The target, a bacterial ABC transporter (possibly just one domain of it): MTNESHEYQVVLEFHGDDAENFDRVIALEMKLEVELLSGEVDGHDVGGGIVNIFIDTRDPKRCFEEAMQIINDMEPKPVEAGYRDFEDEDYIRLLPANDLTPFELK

The starting binder, a 114-residue nanobody (VHH): QVQLVESGGGLVQAGGSLRLSCAASGSDISGDVMGWYRQAPGKQRELVAAINSVSRAAYADSVKGRFTLSRDNAKNTVYLQMNSLKPEDTAVYYCNVLELLDYWGQGTQVTVSS

Computed backbone of the complex, before any changes:
């Protein structure tokens, strides 16, 4: 396969800033990094009681579905998720699925 | 229930190398994502490397390019090759199955002197 670019960013948002919860989210990030086929983990940020995991992908809906399957047997679960085209500033919500409001990066 | 035994730690000068081993018994770990953690005194345990069942590995930024994780499924064992060691790498090192974070072995002490 030739080189391929990722055009979208998926964000998985986790709530909880105590040391145990942070360690669990970092384990999720690393499992995603080694298992994910439809995207590449780009890293995380931390602030205000929130941890975000960032994933670069060409197919954000497929990538999100795969990511959720990979972490299905682990805790914690993401509370919110969204994606954006790297050329757009606005995110489209992926989680909760029935929430029609835009995702906001926090 | 799986038992994980870490070994290979020791005292080494900065710039040196060590190879850690994580031997599993009581369960086959060949299908699991395995991780190496470290904990320095007074600090939180941190995940430094992980390897999946087909040997795809990931590393914390602090050890990228210096540490290499590998596995030997015939021996039910995972290895962490640590090169270019720094005093900041001084810690007790533990291995674990990433999905099962409720068991920890004794660990193996790594001490890097300047």
């Amino acid at each position: 396969m030739t080189n391929e670019s990722h055009e979208y960013q998926v964000v998985l948002e986790f709530h909880g800033d105590d040391a145990e919860n942070f360690d669990r989210v970092i384990a999720l990030e690393m499992k995603l990094e080694v298992e994910l086929l439809s995207g590449e983990v780009d890293g995380h940020d931390v602030g205000g009681g929130i941890v975000n995991i960032f994933i670069d992908t060409r197919d954000p809906k497929r990538c999100f579905e795969e990511a959720m399957q990979i972490i299905n047997d682990m805790e914690p679960k993401p509370v919110e998720a969204g994606y954006r085209d790297f050329e757009d500033e606005d995110y489209i919500r992926l989680l909760p699925a029935n929430d029609l409001t835009p995702f906001e990066l926090k | 229930q799986v038992q994980l035994v870490e070994s290979g730690g020791g005292l080494v000068q900065a710039g040196g190398s060590l190879r850690l081993s994580c031997a599993a018994s009581g369960s086959d770990i060949s299908g699991d994502v395995m991780g190496w953690y470290r904990q320095a005194p007074g600090k939180q345990r941190e995940l430094v490397a992980a390897i999946n069942s087909v040997s795809r590995a990931a590393y914390a930024d602090s050890v990228k390019g210096r540490f290499t994780l590998s596995r030997d499924n015939a021996k039910n064992t995972v290895y962490l090759q640590m090169n270019s060691l720094k005093p900041e790498d001084t810690a007790v090192y533990y291995c674990n199955v990433l999905e099962l974070l409720d068991y920890w072995g004794q660990g193996t002490q790594v001490t890097v002197s300047s």

The site was a mostly helical stretch of the target from Asp23 to Leu37, with the loop around Glu75 nearby. It mixed hydrophobic residues (Ala27, Leu28, Met30, Val34) with charged ones (Asp23, Arg24, Lys31, Glu33, Glu35). All structures and binding changes described here were computational predictions, not experimental observations. Numbering is sequential along each chain and follows no antibody scheme.

At the start, the binder's framework Leu47 lay on target Ala27 and Met30, and CDR1 Val33 on Glu35. In CDR2, Ala50 met target Met30 and Ala58 met Glu33, while Asn52 hydrogen-bonded to the backbone of Val34, and Arg56 to that of Glu33 and Leu36. In CDR3, Leu98 and Glu99 leaned on target Lys31, Glu99 also forming a salt bridge with it. Each design was compared with its parent sequence, meaning the best one up to that point.

## Design 1: R56L/A58P

Following R56L/A58P, the binder was predicted to bind far more weakly. It could not be placed reliably on the target, so its contacts were unknown. Leucine cannot supply Arg56's hydrogen bonds to the target backbone, and proline may have distorted CDR2 where Ala58 had rested on target Glu33. Either could have been responsible.

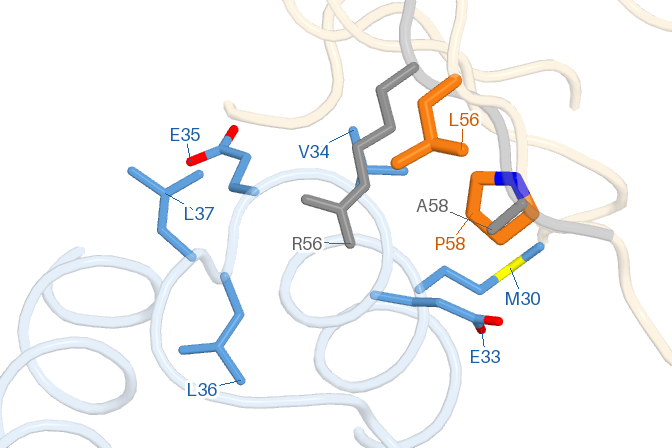
R56L/A58P near target Met30 and Glu33 to Leu37, with old side chains in gray, new ones in orange and target residues in blue. Dashes in these pictures mark polar contacts in a single prediction; the text counts only contacts that most of the models share.

## Design 2: R56A/L98H

The modelled grip of the R56A/L98H variant loosened sharply, and no dependable complex emerged. Alanine removed the side chain that had reached the backbone of target Glu33 and Leu36. Histidine put a polar ring where binder Leu98 had packed against target Lys31. The two effects could not be separated.

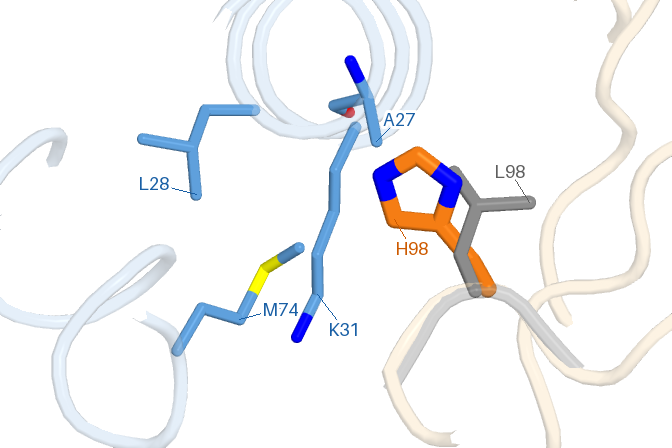
L98H laid onto the parent's pose, near target Ala27, Leu28, Lys31 and Met74.

## Design 3: R56Y/Y59N/L101M

Introducing R56Y/Y59N/L101M lowered the binder's predicted affinity. Tyr56 only grazed target Val34 and made none of arginine's hydrogen bonds, which was the likeliest cost. Asn59, like the tyrosine before it, hardly reached target Met30, and binder position 101 had no lasting contact as either leucine or methionine.

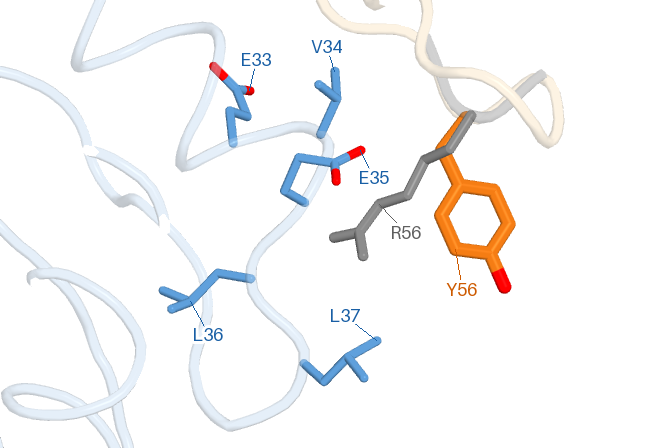
R56Y beside target Glu33 to Leu37.

## Design 4: M34I/S55G/L100N

The computed verdict on M34I/S55G/L100N was affinity-enhancing, and this became the parent sequence. None of these binder positions, in CDR1, CDR2 and CDR3 respectively, touched the target consistently before or after, so direct contacts did not explain the gain. An effect on loop shape was possible, since glycine, for example, permits turns that other residues resist.

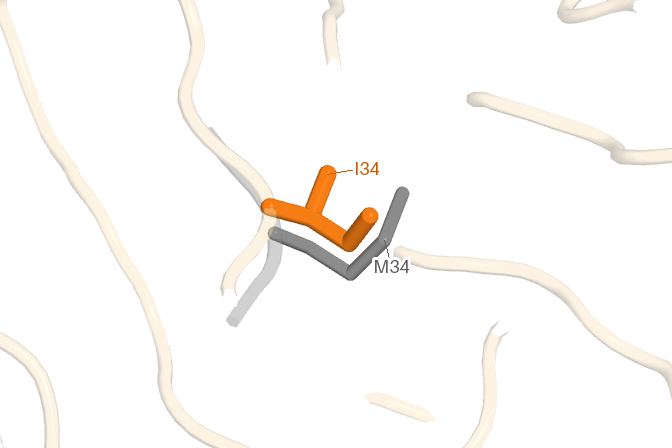
M34I in the binder, with no target residue close enough to be drawn.

## Design 5: V33L/N52K/A58V

With V33L/N52K/A58V, predicted binding weakened greatly, and the binding mode became uncertain. In the parent, binder Val33 sat on target Lys31 and Val34, Asn52 bonded to the Val34 backbone, and Ala58 met Glu33. All three replacements were larger, so they may have crowded a closely fitted surface as well as disrupting that hydrogen bond.

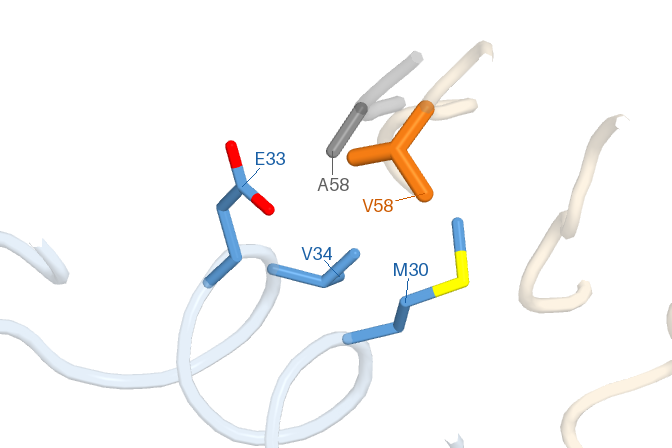
A58V beside target Met30, Glu33 and Val34.

## Design 6: N52I/R56V/L98M

Following N52I/R56V/L98M, the nanobody was expected to bind much more weakly, and its position on the target was unresolved. Isoleucine has no side-chain group to replace Asn52's hydrogen bond to target Val34. Arg56 only brushed the target in this parent, while Leu98 rested on target Ala27 and Met30. Losing Asn52 was a plausible cause, though not one tested alone here.

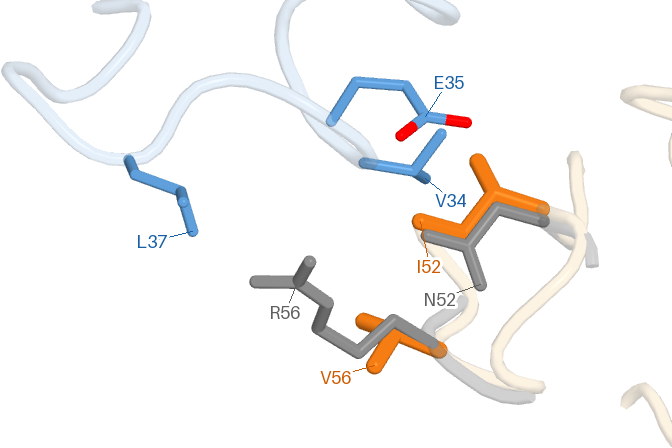
N52I/R56V laid onto the parent's pose, near target Val34, Glu35 and Leu37.

## Design 7: L101W

The predicted grip of the L101W variant neither tightened nor loosened appreciably, and the parent sequence was kept. In CDR3, Leu101 had skimmed target Asp23 and Ala27, whereas tryptophan packed against Asp23 and Arg24. There appeared to be room for a large ring, but the added contact brought no clear benefit.

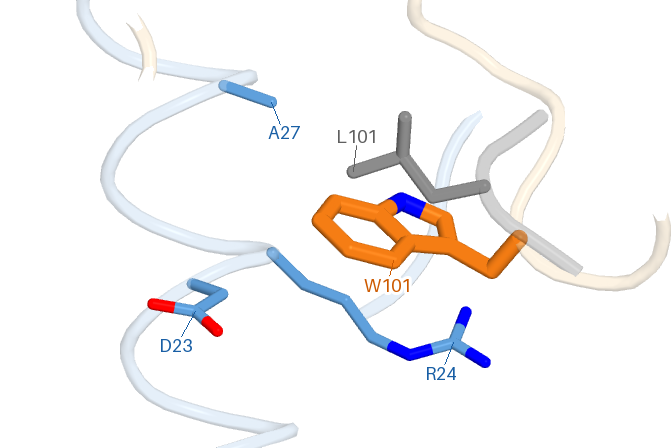
L101W beside target Asp23, Arg24 and Ala27.

## Design 8: N52L

Introducing N52L alone lowered computed affinity drastically and left no trustworthy bound structure. Binder Asn52 had packed against target Val34 and Glu35 while hydrogen-bonding to the Val34 backbone. Leucine is similar in size but lacks the amide, which suggested that the hydrogen bond was what mattered. Covering a backbone polar group without giving it a partner is generally costly.

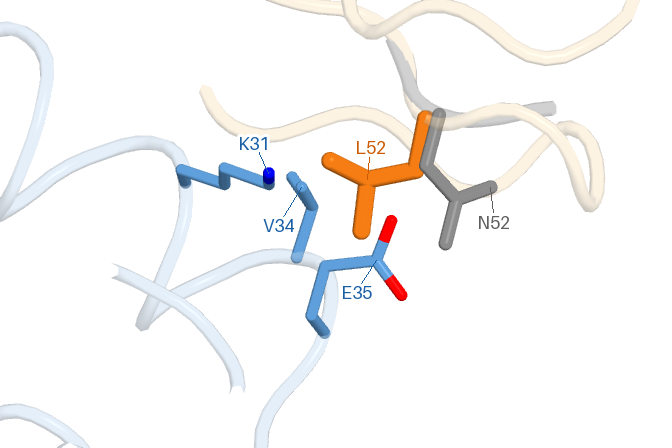
N52L laid onto the parent's pose, near target Lys31, Val34 and Glu35.

## Design 9: Y59F/L98R/D102F

With Y59F/L98R/D102F, modelled binding weakened severely, and no convincing arrangement was found. Binder Tyr59 had been marginal to the interface and Asp102 had no stable contact, so suspicion fell on L98R. It put a positive charge where leucine had covered hydrophobic target Ala27 and Met30, close to the likewise positive Lys31.

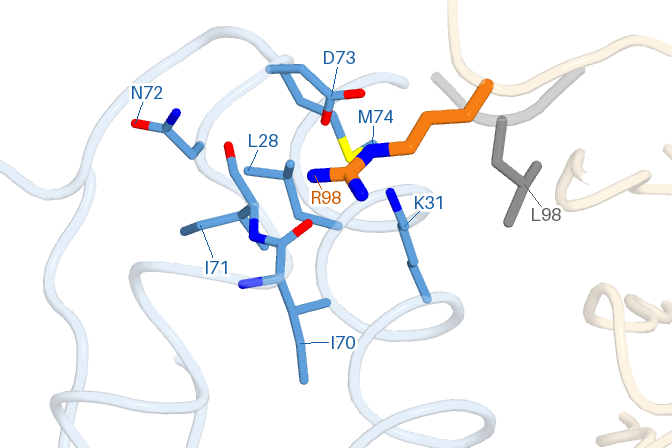
L98R laid onto the parent's pose, near target Leu28, Lys31 and Ile70 to Met74.

## Design 10: Y59W/E99L

Y59W/E99L came out as affinity-enhancing in the prediction and was carried forward in the new parent sequence. Binder position 99 gave up its salt bridge with target Lys31, and as leucine it settled against Arg24, Ala27, Leu28 and Glu75. Binder Val33 also lost its contact with Lys31.

Trp59 touched target Met30 as lightly as tyrosine had, so Leu99 was the likelier contributor, although neither substitution was tried alone. Exposed salt bridges often yield little because water competes for both charges, and burying a nonpolar patch can be worth more.

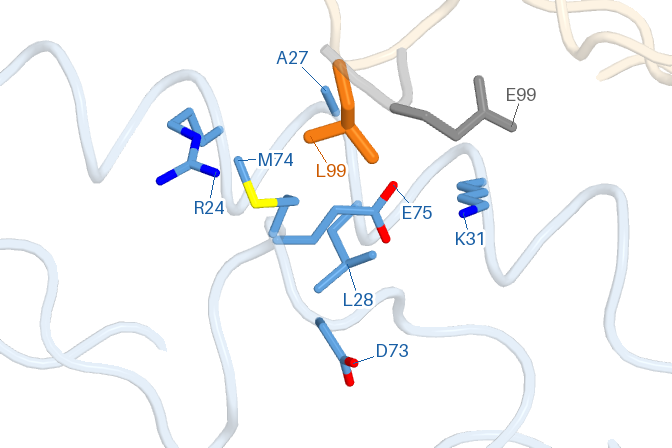
E99L among target Arg24, Ala27, Leu28, Lys31 and Asp73 to Glu75.

## Design 11: N52T/R56D/L99D

Following N52T/R56D/L99D, the binder was predicted to hold the target far more weakly, with no well-defined orientation. In the parent, Asn52 bonded to the backbone of target Val34, and Arg56 to that of Val34 and Leu36. Threonine probably reached less well, and a charged aspartate side chain cannot donate such bonds. Asp99 also brought a charge to the patch that leucine had covered, near target Glu75.

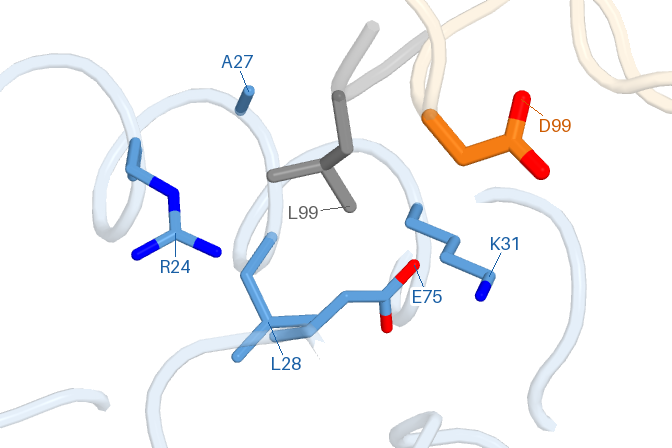
L99D laid onto the parent's pose, near target Arg24, Ala27, Leu28, Lys31 and Glu75.

## Design 12: A50V/R56K/L101D

The computed grip of the A50V/R56K/L101D variant stayed about the same, and the parent sequence was retained. Val50 kept the contact with target Met30 and added Val34. Lys56 bonded to the backbone of target Glu33 instead of Val34 and Leu36, and Asp101 traded packing on target Arg24 for a salt bridge with it. Elsewhere, binder Asn52 gained a hydrogen bond to target Glu35, while Leu99 lost Glu75. Gains and losses may have cancelled.

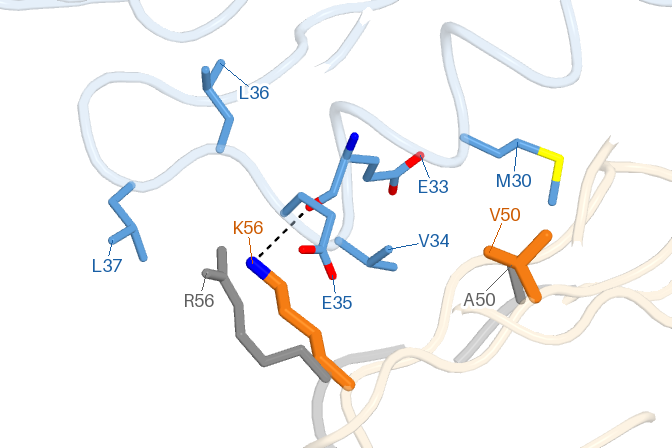
A50V/R56K beside target Met30 and Glu33 to Leu37.

## Design 13: L101F

Introducing L101F raised predicted affinity, and this variant became the parent sequence. Leucine had packed against target Arg24 only, whereas phenylalanine covered Asp23 too. A flat ring can lie along the carbon portions of charged side chains, which probably helped. Tryptophan had reached the same pair without benefit in an earlier parent, so ring size or the surrounding sequence apparently mattered as well.

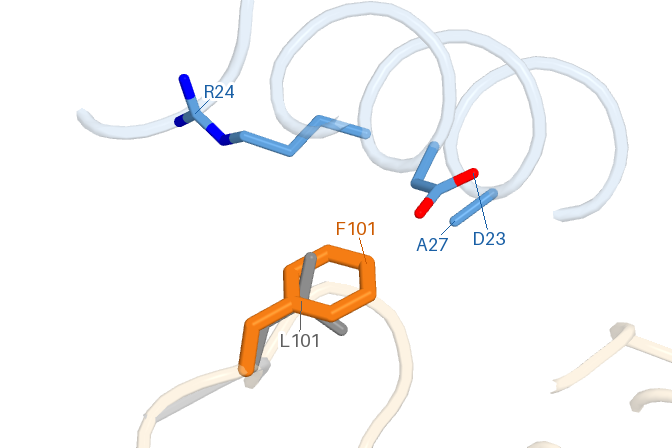
L101F beside target Asp23, Arg24 and Ala27.

## Design 14: L98F/L99F

With L98F/L99F, expected binding fell steeply. Phe98 kept target Lys31 but lost Ala27. Phe99 left the whole patch that leucine had occupied (target Arg24, Ala27, Leu28, Lys31 and Glu75) and merely grazed Asp73. Binder Val33 and Phe101 lost target Val34 and Asp23 respectively, although Arg56 gained a bond to the Glu33 backbone. Together, the adjacent rings seemed too bulky for CDR3 to stay seated.

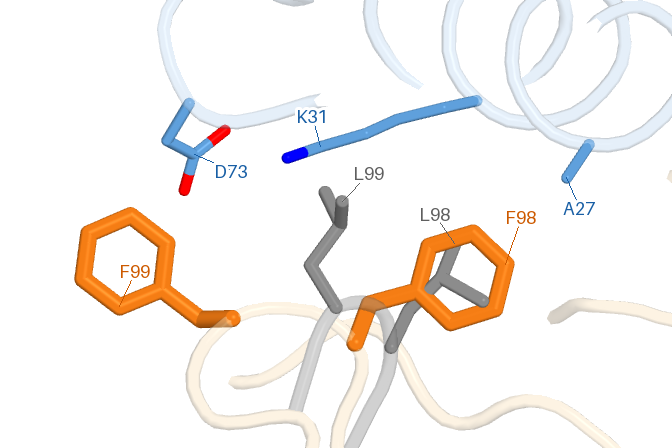
L98F/L99F near target Ala27, Lys31 and Asp73, with the parent laid onto the variant's pose.

## Design 15: W59Y/L99D/F101Y

The prediction for W59Y/L99D/F101Y was affinity-reducing. Asp99 abandoned leucine's patch for target Met74, consistent with a charged group avoiding burial. Tyr101 held target Arg24 but not Asp23. Binder position 59 remained at the fringe of target Met30, while Ala58 lost its contact there. The lost CDR3 packing was the most plausible explanation.

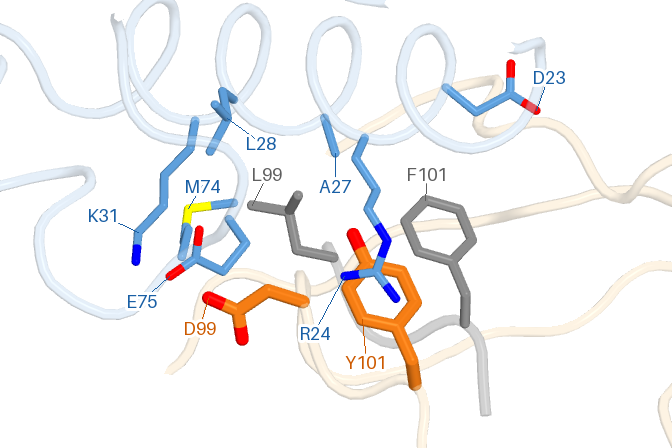
L99D/F101Y near target Asp23, Arg24, Ala27, Leu28, Lys31, Met74 and Glu75.

## Design 16: R56K/L98F/F101V

Following R56K/L98F/F101V, computed binding was far weaker, and the complex was too uncertain to read contacts from. Lys56 had been tolerated in design 12, which pointed tentatively to CDR3. Phe98 may have fitted poorly in leucine's place on target Ala27 and Lys31, and Val101 was probably too short to span Asp23 and Arg24.

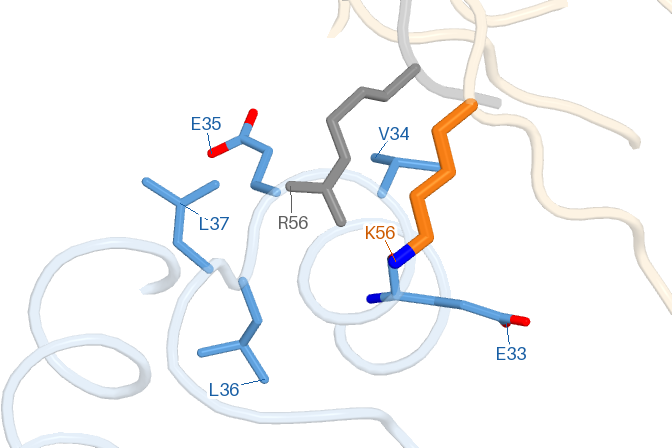
R56K beside target Glu33 to Leu37.

## Design 17: R56K/A57V/F101Q

The modelled grip of the R56K/A57V/F101Q variant loosened. Lys56 again bonded to the backbone of target Glu33 in place of Val34 and Leu36, and Val57 skimmed Val34 much as alanine had. Gln101 retained target Arg24 but lost Asp23, and binder Leu99 slipped off Lys31. This fitted a useful role for Phe101, though lysine could have shared the blame.

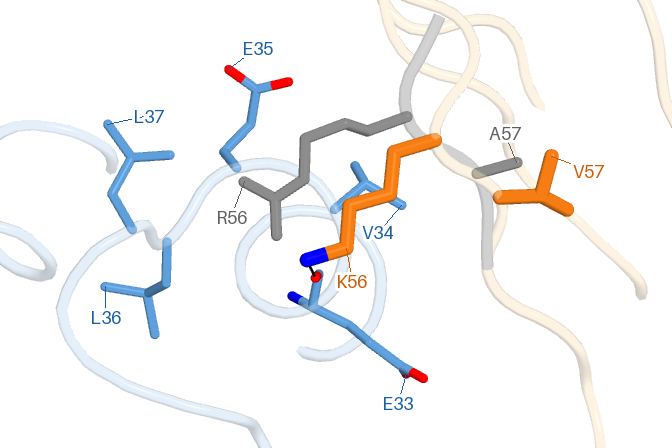
R56K/A57V beside target Glu33 to Leu37.

## Design 18: N52S/W59Y/L99E

Introducing N52S/W59Y/L99E lowered the expected affinity. Ser52 still touched target Val34 but lacked the backbone hydrogen bond, and Tyr59 stayed peripheral. Glu99 regained the salt bridge to target Lys31 and touched Met74, but it gave up leucine's patch and sat near the negatively charged Asp73. New contacts from binder Val33, Leu47 and Phe101 to target Lys31, Ile26 and Ala27, respectively, apparently did not compensate.

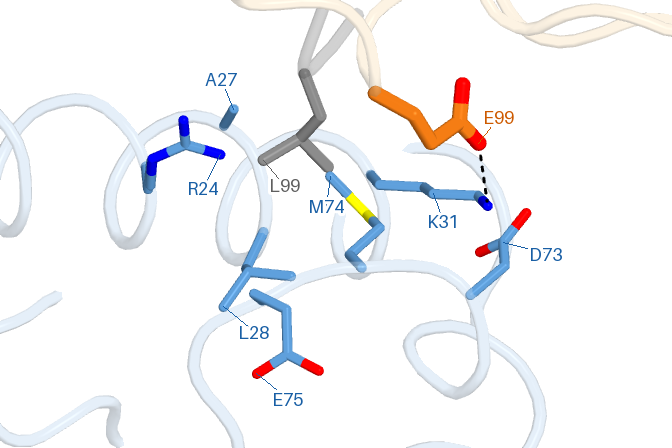
L99E among target Arg24, Ala27, Leu28, Lys31 and Asp73 to Glu75.

## The resulting binder

The best overall was design 13, which carried M34I/S55G/Y59W/E99L/L100N/L101F. It was predicted to bind far better than the starting nanobody, with a confidently modelled interface.

Its sequence: QVQLVESGGGLVQAGGSLRLSCAASGSDISGDVIGWYRQAPGKQRELVAAINSVGRAAWADSVKGRFTLSRDNAKNTVYLQMNSLKPEDTAVYYCNVLLNFDYWGQGTQVTVSS

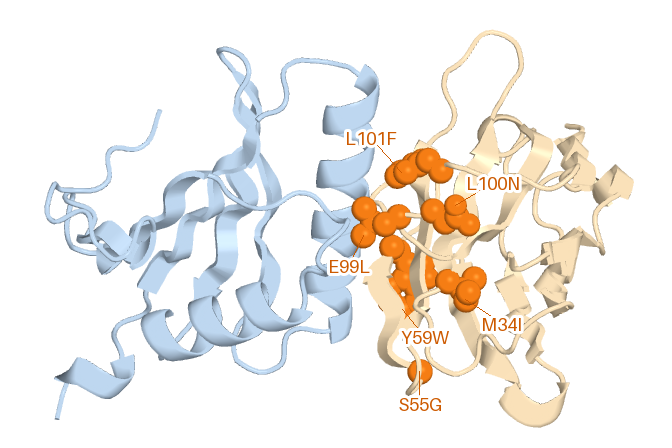
The whole final complex, with the target in pale blue, the binder in pale orange and side chains that differ from the start as orange spheres.

## What this target wanted

At one end of the site, the predictions favored hydrogen bonds from binder Asn52 and Arg56 to the backbone of target Val34 and Leu36. Every design that replaced Asn52 fared worse, including one that changed nothing else. At 56, only lysine was ever tolerated, and only in one combination. In the middle, binder Val33, Leu47, Ala50 and Ala58 supplied compact nonpolar packing around target Met30 and Val34.

At the other end, the predictions favored a hydrophobic CDR3 face: Leu98 on target Ala27 and Lys31, Leu99 in the patch around Ala27 and Leu28, and Phe101 over Asp23 and Arg24. Binder Ile34, Gly55, Trp59 and Asn100 arrived in improved designs, but their individual value was unresolved.

The predictions argued against losing the CDR2 hydrogen bonds, replacing Leu98, or putting an acidic or aromatic side chain at 99, although most of that evidence came from combined substitutions. Despite the target's many charges, they tended to favor well-sized hydrophobic side chains over salt bridges in CDR3.